Minibinder mutations against a phosphatidylglycerol/phosphatidylinositol transfer protein

The target is the phosphatidylglycerol/phosphatidylinositol transfer protein of Smittium culicis.

Target sequence: MRLGNAILSPKPVKVADSKSVPLNEIITDESDTDDLMNIISVTLDPSYPKRGINISIEGKAEIKETIESASAHVIAKYGFITLIDRMYDLCQLLEENSDIRCPIAPGFHEIKVNATLSSFIPPGWFTVVATAKRDADEKQIGKVVALVKF

Starting binder, the first template: GSSSLADSIFGFFSPEQFRRIYRRLRRYYRRLRRRPSSEETERRLRFVERALRAFREYMGERFDEFAELLE

All structures and binding effects described here are computed predictions, not experimental measurements.

Q: What do S4T+L69S do, in the binder's opening loop and third helix?

A: The design scores below the template. Binder Ser4 only grazes target Asn97 and Val113 through Ala115, and Leu69 has no consistent partner on the target. After the mutations, the complex cannot be modelled reliably. Losing a leucine might weaken the binder's own fold, but neither mutation can be singled out.

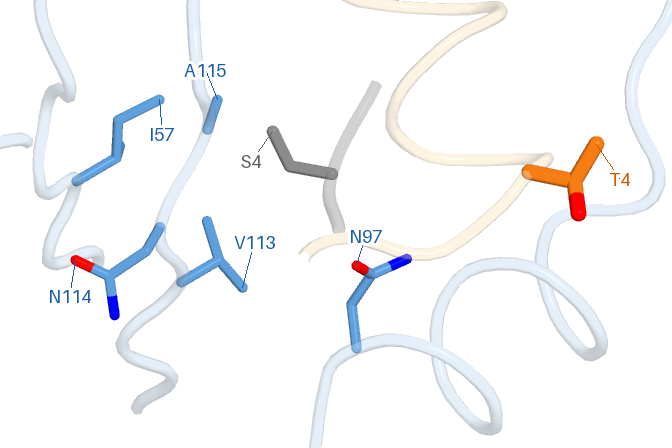
S4T near target Asn97, Val113 and Ala115, with the variant laid onto the earlier pose; in close-ups the old side chain is gray, the new one orange and the target's residues blue. These views use one predicted model apiece and draw its polar contacts as dashes; the text goes by what most predictions agree on, which may be fewer bonds.

Q: How does A54E, in the third helix, fare?

A: It is expected to enhance affinity, and this design becomes the template. Binder Ala54 rests against Pro123 in a target loop, and glutamate keeps that contact, while binder Leu25 gains one with target Tyr78. The longer side chain may cover more of the proline ring while leaving its charge in water.

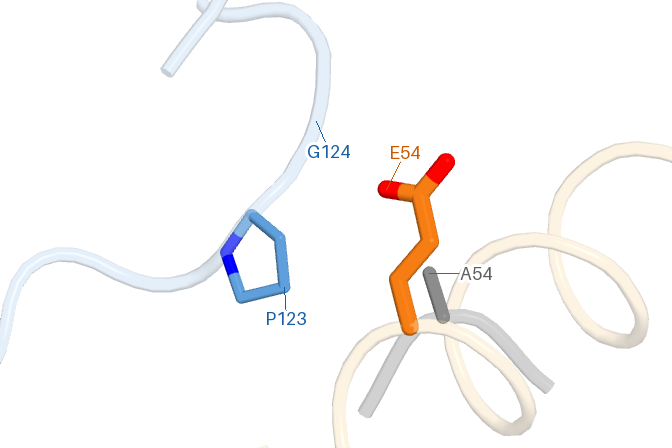
A54E beside target Pro123 and Gly124.

Q: What about I9N+I21L, in the first and second helices?

A: The design scores level with the template and is not kept. Binder Ile9 only brushes target Ile84 and Val128 here, and asparagine is similarly loose, near Ile84 and Tyr88. Binder Leu21 keeps the isoleucine's contacts with target Tyr78 and Leu83 but loses Pro122, and binder Phe55 leaves target Pro123. The mutations could each be neutral or could offset one another.

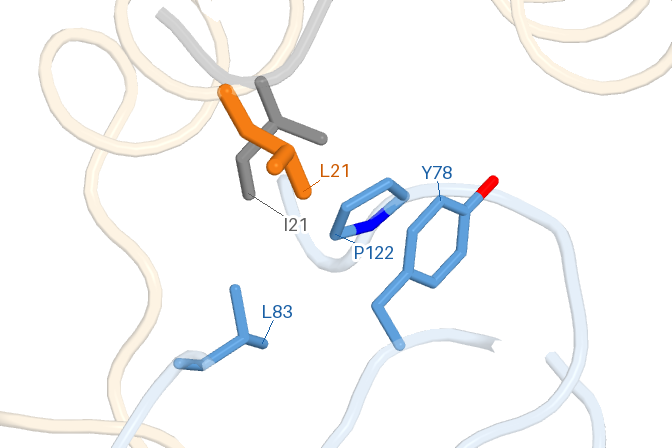
I21L with target Tyr78, Leu83 and Pro122.

Q: And S14N+I21L, which pairs that leucine with a mutation in the loop after the first helix?

A: Predicted affinity is about unchanged, so the template stays. Binder residue 14 skims target Phe120 as either serine or asparagine, and Leu21 reaches the same target residues as Ile21: Tyr78, Leu83 and Pro122. Binder Leu5, Ile9 and Phe10 pick up hydrophobic contacts, without a clear benefit.

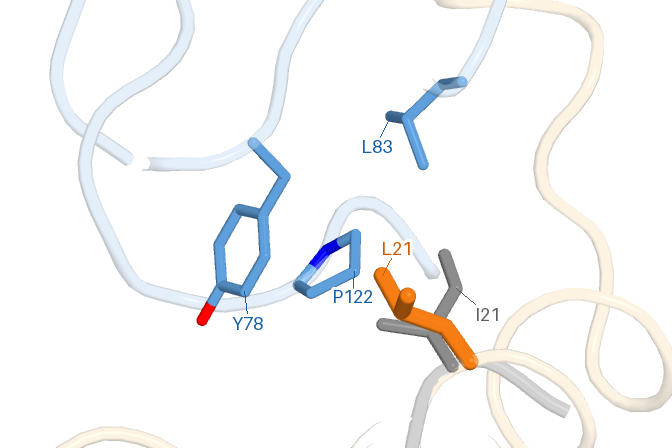
I21L among target Tyr78, Leu83 and Pro122.

Q: What happens with S14F+L25Y, which put aromatic rings in that loop and the second helix?

A: The design scores far below the template. Binder Ser14 sits at the edge of target Phe120 and binder Leu25 lies against target Tyr78, but the variant has no dependable modelled placement. Either ring could be too bulky for its position, though this is only an inference.

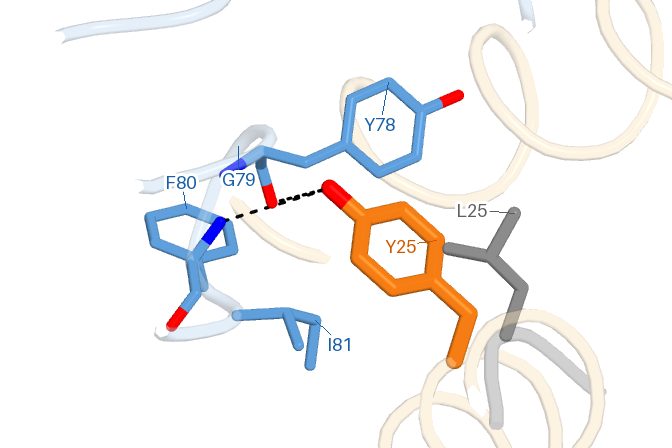
L25Y near target Tyr78, Gly79, Phe80 and Ile81.

Q: How do D7E+Y58F, in the first and third helices, compare?

A: Together they are expected to enhance affinity, and both enter the template. Binder Asp7 hardly reaches target Ala115, whereas glutamate, one carbon longer, lies against Ala115 and Thr116 and hydrogen-bonds to the Thr116 backbone. Removing the hydroxyl of binder Tyr58 costs a hydrogen bond to the backbone of target Ser119, but Phe58 stays against target Arg51 and adds Phe120. Nearby contacts shift both ways, including a gain between binder Ile9 and target Ala76. Either mutation could account for the improvement.

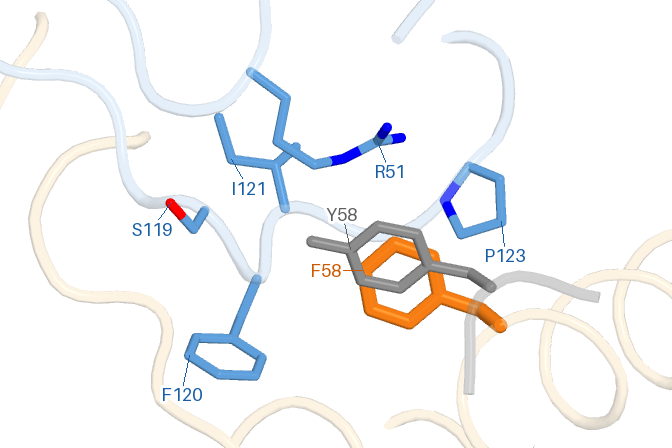
Y58F with target Arg51, Ser119, Phe120 and Pro123.

Q: What is the effect of L5F, at the start of the first helix?

A: It is expected to reduce affinity. Binder Leu5 sits on target Val74 and Tyr88, and phenylalanine keeps both while adding Leu93. However, binder Ser4 loses a backbone hydrogen bond to target Asn97, and binder Glu7 and Ile9 lose their packing with target Thr116 and Val128, respectively. The larger ring seems to gain its contact by displacing its neighbors.

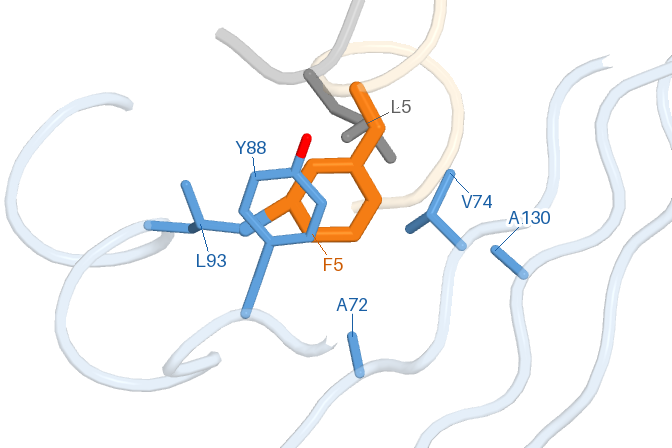
L5F with target Val74, Tyr88 and Leu93.

Q: Where do L32K+E54I, in the second and third helices, leave the design?

A: It scores below the template. Lysine gives up the faint contact that binder Leu32 makes with target Phe80. Binder Ile54 still meets target Pro123, but binder Phe18 loses that proline, and binder Leu25 and Ala51 lose target Tyr78. Isoleucine, branched near the backbone, may fit less easily than glutamate, although the lysine could equally be responsible.

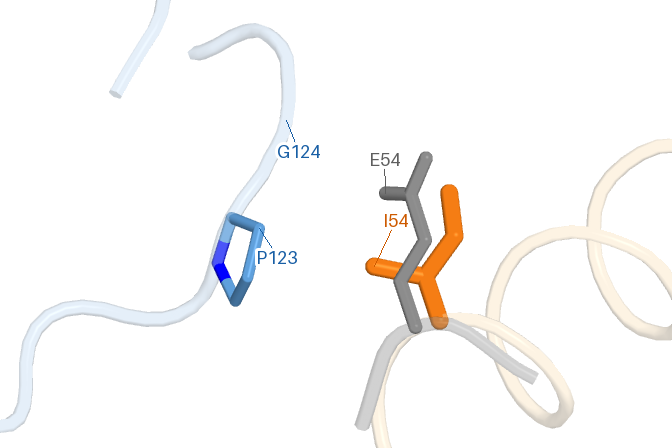
E54I beside target Pro123 and Gly124.

Q: What does R44V do in the third helix?

A: A large reduction in affinity is expected. Binder Arg44 lies against target Phe80, an arrangement that suits arginine's long chain and flat, charged tip. Valine has no lasting target contact, probably because it is too short. Binder Leu25 also loses target Tyr78 and Ile81, and binder Arg24 loses its hydrogen bond to the backbone of target Thr82.

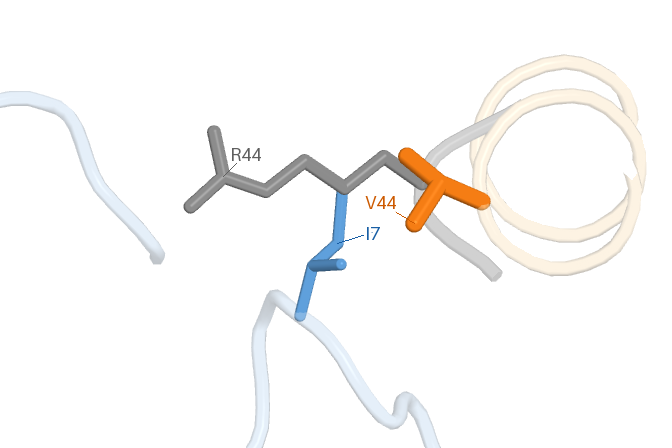
R44V with target Ile7, the old binder laid onto the new pose.

Q: How does F18L, in the second helix, turn out?

A: It scores far below the template. Binder Phe18 covers target Pro122 and Pro123, while leucine touches Phe120 and Pro122 instead. Binder Leu25, Phe47 and Ala51 all lose target Tyr78. Aromatic faces stack well on proline rings, so this position may need a flat ring as well as hydrophobicity.

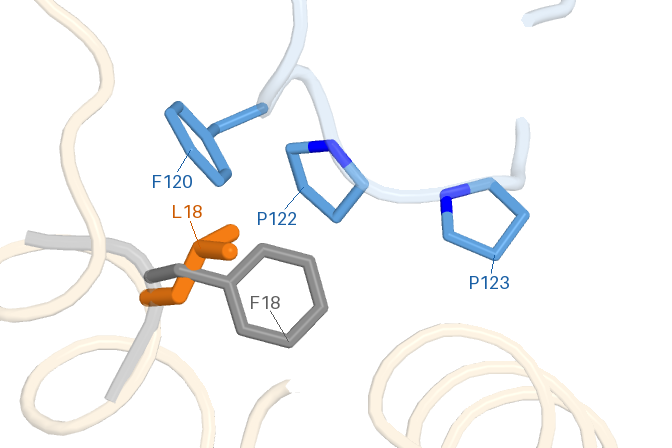
F18L with target Phe120, Pro122 and Pro123.

Q: What follows from E65D, late in the third helix?

A: The mutation is expected to reduce affinity sharply. Binder Glu65 leans on target Phe120, and with aspartate the binder's position on the target becomes uncertain. The charge is unchanged, so the shorter reach or aspartate's weaker tendency to form helices may matter, but the contacts cannot settle this.

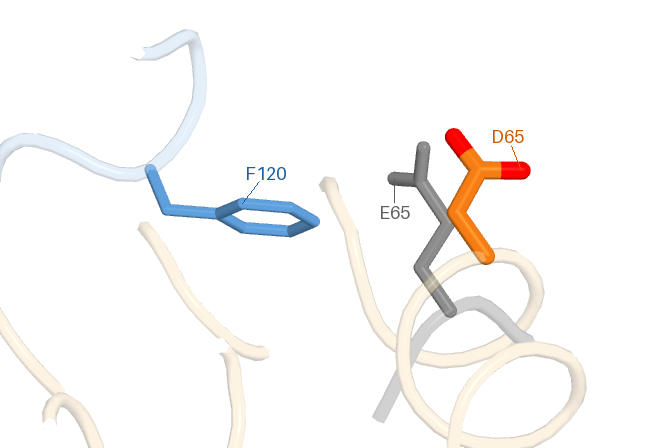
E65D next to target Phe120.

Q: What does I21L do by itself on the current template?

A: It scores above the template and is carried forward. Here binder Ile21 contacts only target Leu83, whereas leucine also reaches Tyr78 and Pro122, and binder Phe13 gains target Phe126. Branching farther from the backbone may help leucine fill this hydrophobic space. In the earlier template, isoleucine already made those contacts, which may be why the paired I21L designs show no gain.

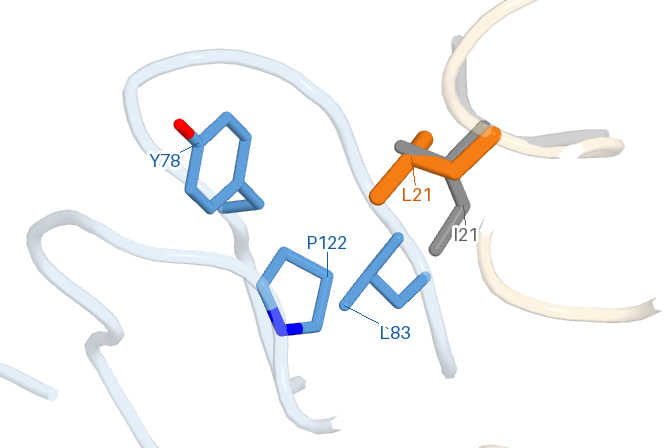
I21L against target Tyr78, Leu83 and Pro122.

Q: And F18M, a flexible side chain in the second helix?

A: This design scores far below the template. Like leucine, methionine at binder position 18 trades target Pro123 for Phe120 while keeping Pro122. Binder Leu21, Ala51 and Phe55 lose target Leu83, Tyr78 and Pro123, respectively. Both replacements suggest that the phenylalanine ring helps seat the surrounding residues.

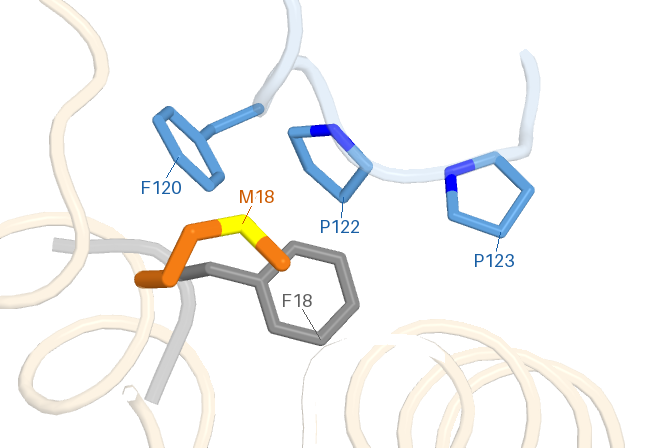
F18M with target Phe120, Pro122 and Pro123.

Q: How does F12V, in the loop after the first helix, compare?

A: It is expected to enhance affinity and joins the template. Neither phenylalanine nor valine at binder position 12 makes a persistent target contact, so the contacts do not explain the gain. An effect on the loop's shape is possible.

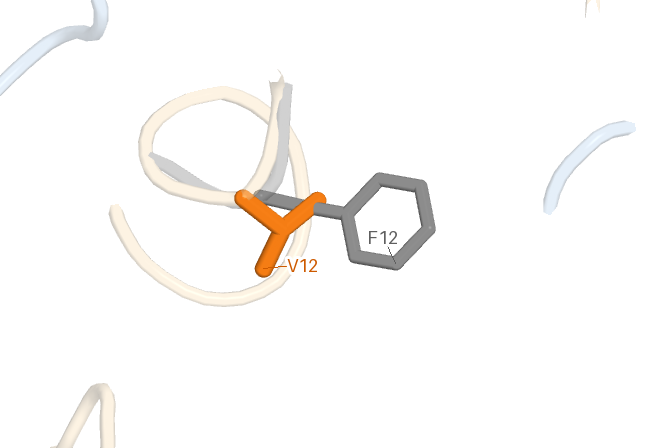
F12V, with no target residue close enough to be drawn.

Q: What about P15K, at the start of the second helix?

A: Affinity is expected to fall steeply. Lysine still touches target Phe120, as binder Pro15 does, but binder Phe13 loses target Phe120 and Phe126, and binder Glu7 no longer packs against target Thr116. Proline's rigid backbone probably helps hold the preceding loop in place.

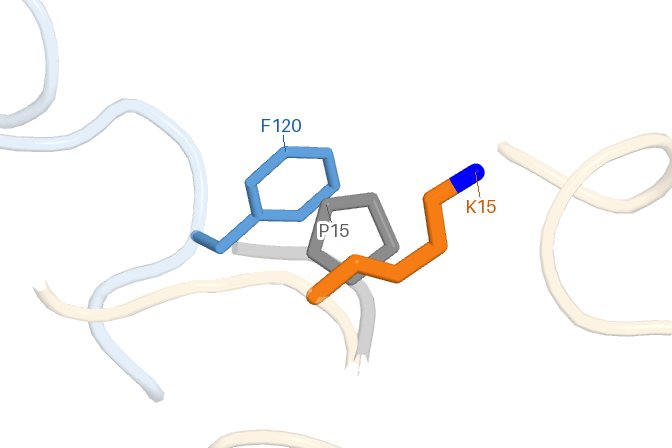
P15K beside target Phe120.

Q: What comes of E7Y+P15M, in the first and second helices?

A: The pair scores far below the template. Binder Glu7 hydrogen-bonds to both the backbone and side chain of target Thr116, while tyrosine retains only the contact with Ala115. Binder Met15 stays on target Phe120, yet binder Phe13 loses target Phe126, as it does with P15K. Both the lost hydrogen bonds and the missing proline are plausible causes.

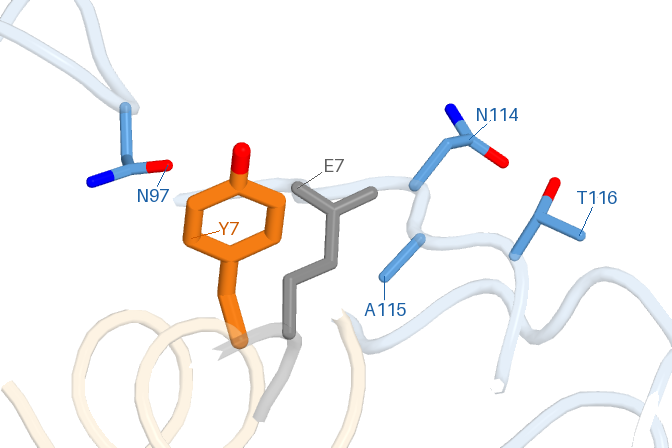
E7Y near target Asn114, Ala115 and Thr116.

Q: How do I9N+R50E, in the first and third helices, fare?

A: They are expected to reduce affinity greatly. Binder Ile9 now nestles against target Ala76, Ile84 and Val128, a nonpolar patch with which asparagine keeps no regular contact. Binder residue 50 stays off the target with either charge. I9N is tolerated alongside I21L in an earlier template, where Ile9 is only loosely engaged, so it may cost more now, but the charge reversal could also contribute.

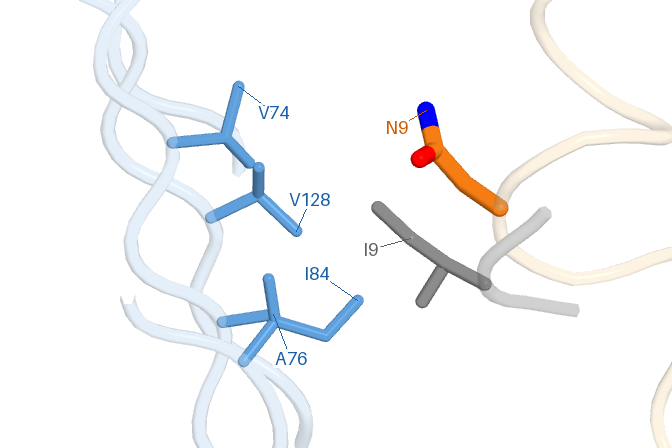
I9N with target Ala76, Ile84 and Val128.

Q: What do S4I+P15K do, in the opening loop and second helix?

A: The design scores far below the template. Binder Ser4 makes only glancing contacts, whereas isoleucine settles against target Leu93, Leu94, Asn97 and Ile111, and binder Lys15 stays on target Phe120. Meanwhile, binder Ser3 and Glu7 lose hydrogen bonds involving target Asn97 and Thr116, respectively. P15K alone causes a large drop, so the new packing does not rescue it, and the isoleucine's own effect is unknown.

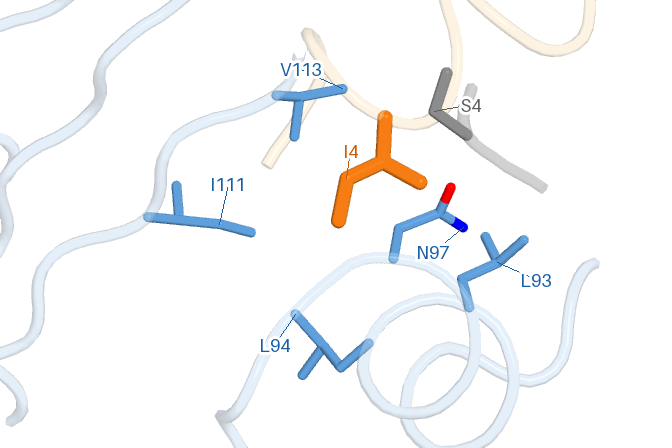
S4I with target Leu93, Leu94, Asn97 and Ile111, the old binder laid onto the new pose.

Q: What is the effect of E42R, a charge reversal in the third helix?

A: The design scores about the same as the template and is not adopted. Binder residue 42 has no stable target contact as glutamate or arginine, which fits an indifference to charge. Elsewhere, binder Arg62 gains packing with target Ser119, and binder Ser3 loses its backbone hydrogen bond to target Asn97.

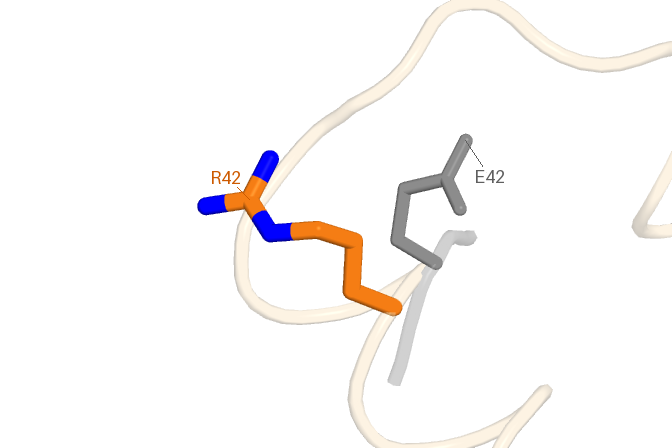
E42R, with no target residue near enough to be drawn.

Q: Which design is best overall?

A: The one carrying D7E+F12V+I21L+A54E+Y58F. It scores far above the starting binder, and its interface is predicted with confidence.

Final sequence: GSSSLAESIFGVFSPEQFRRLYRRLRRYYRRLRRRPSSEETERRLRFVERALREFREFMGERFDEFAELLE

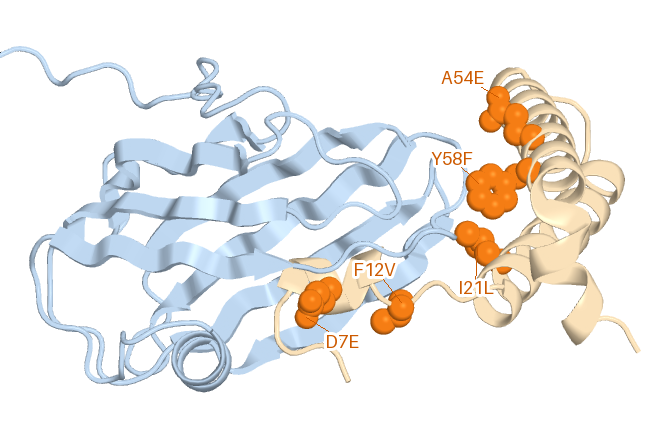
The final complex, with the target pale blue, the binder pale orange and side chains that differ from the start as orange spheres.

Q: What does this target want from a binder?

A: The predictions favor a largely hydrophobic face, rich in aromatic rings, around the target loop from Phe120 to Pro123. Binder Phe10, Phe13, Phe18, Phe55, Phe58 and Phe66 supply the rings, though only Phe18 is tested by single replacements. Proline is favored at binder position 15, and glutamate at 54 and 65, where it contacts target Pro123 and Phe120, respectively.

Against the target stretch from Tyr78 to Leu83, the predictions favor leucine at binder position 21 and a long arginine at 44, alongside Leu25 and Phe47. In the binder's first helix, they favor leucine at 5, probably a nonpolar side chain at 9, and probably a glutamate at 7 that can hydrogen-bond to target Thr116. Valine is preferred to phenylalanine at binder position 12, for reasons that are unclear.

The changes to avoid, by these predictions, are removing the binder's ring at 18 or proline at 15, shortening the side chains at 44 or 65, and enlarging Leu5 to phenylalanine. A side chain that keeps or adds contacts can still lower predicted affinity, often as its neighbors lose theirs.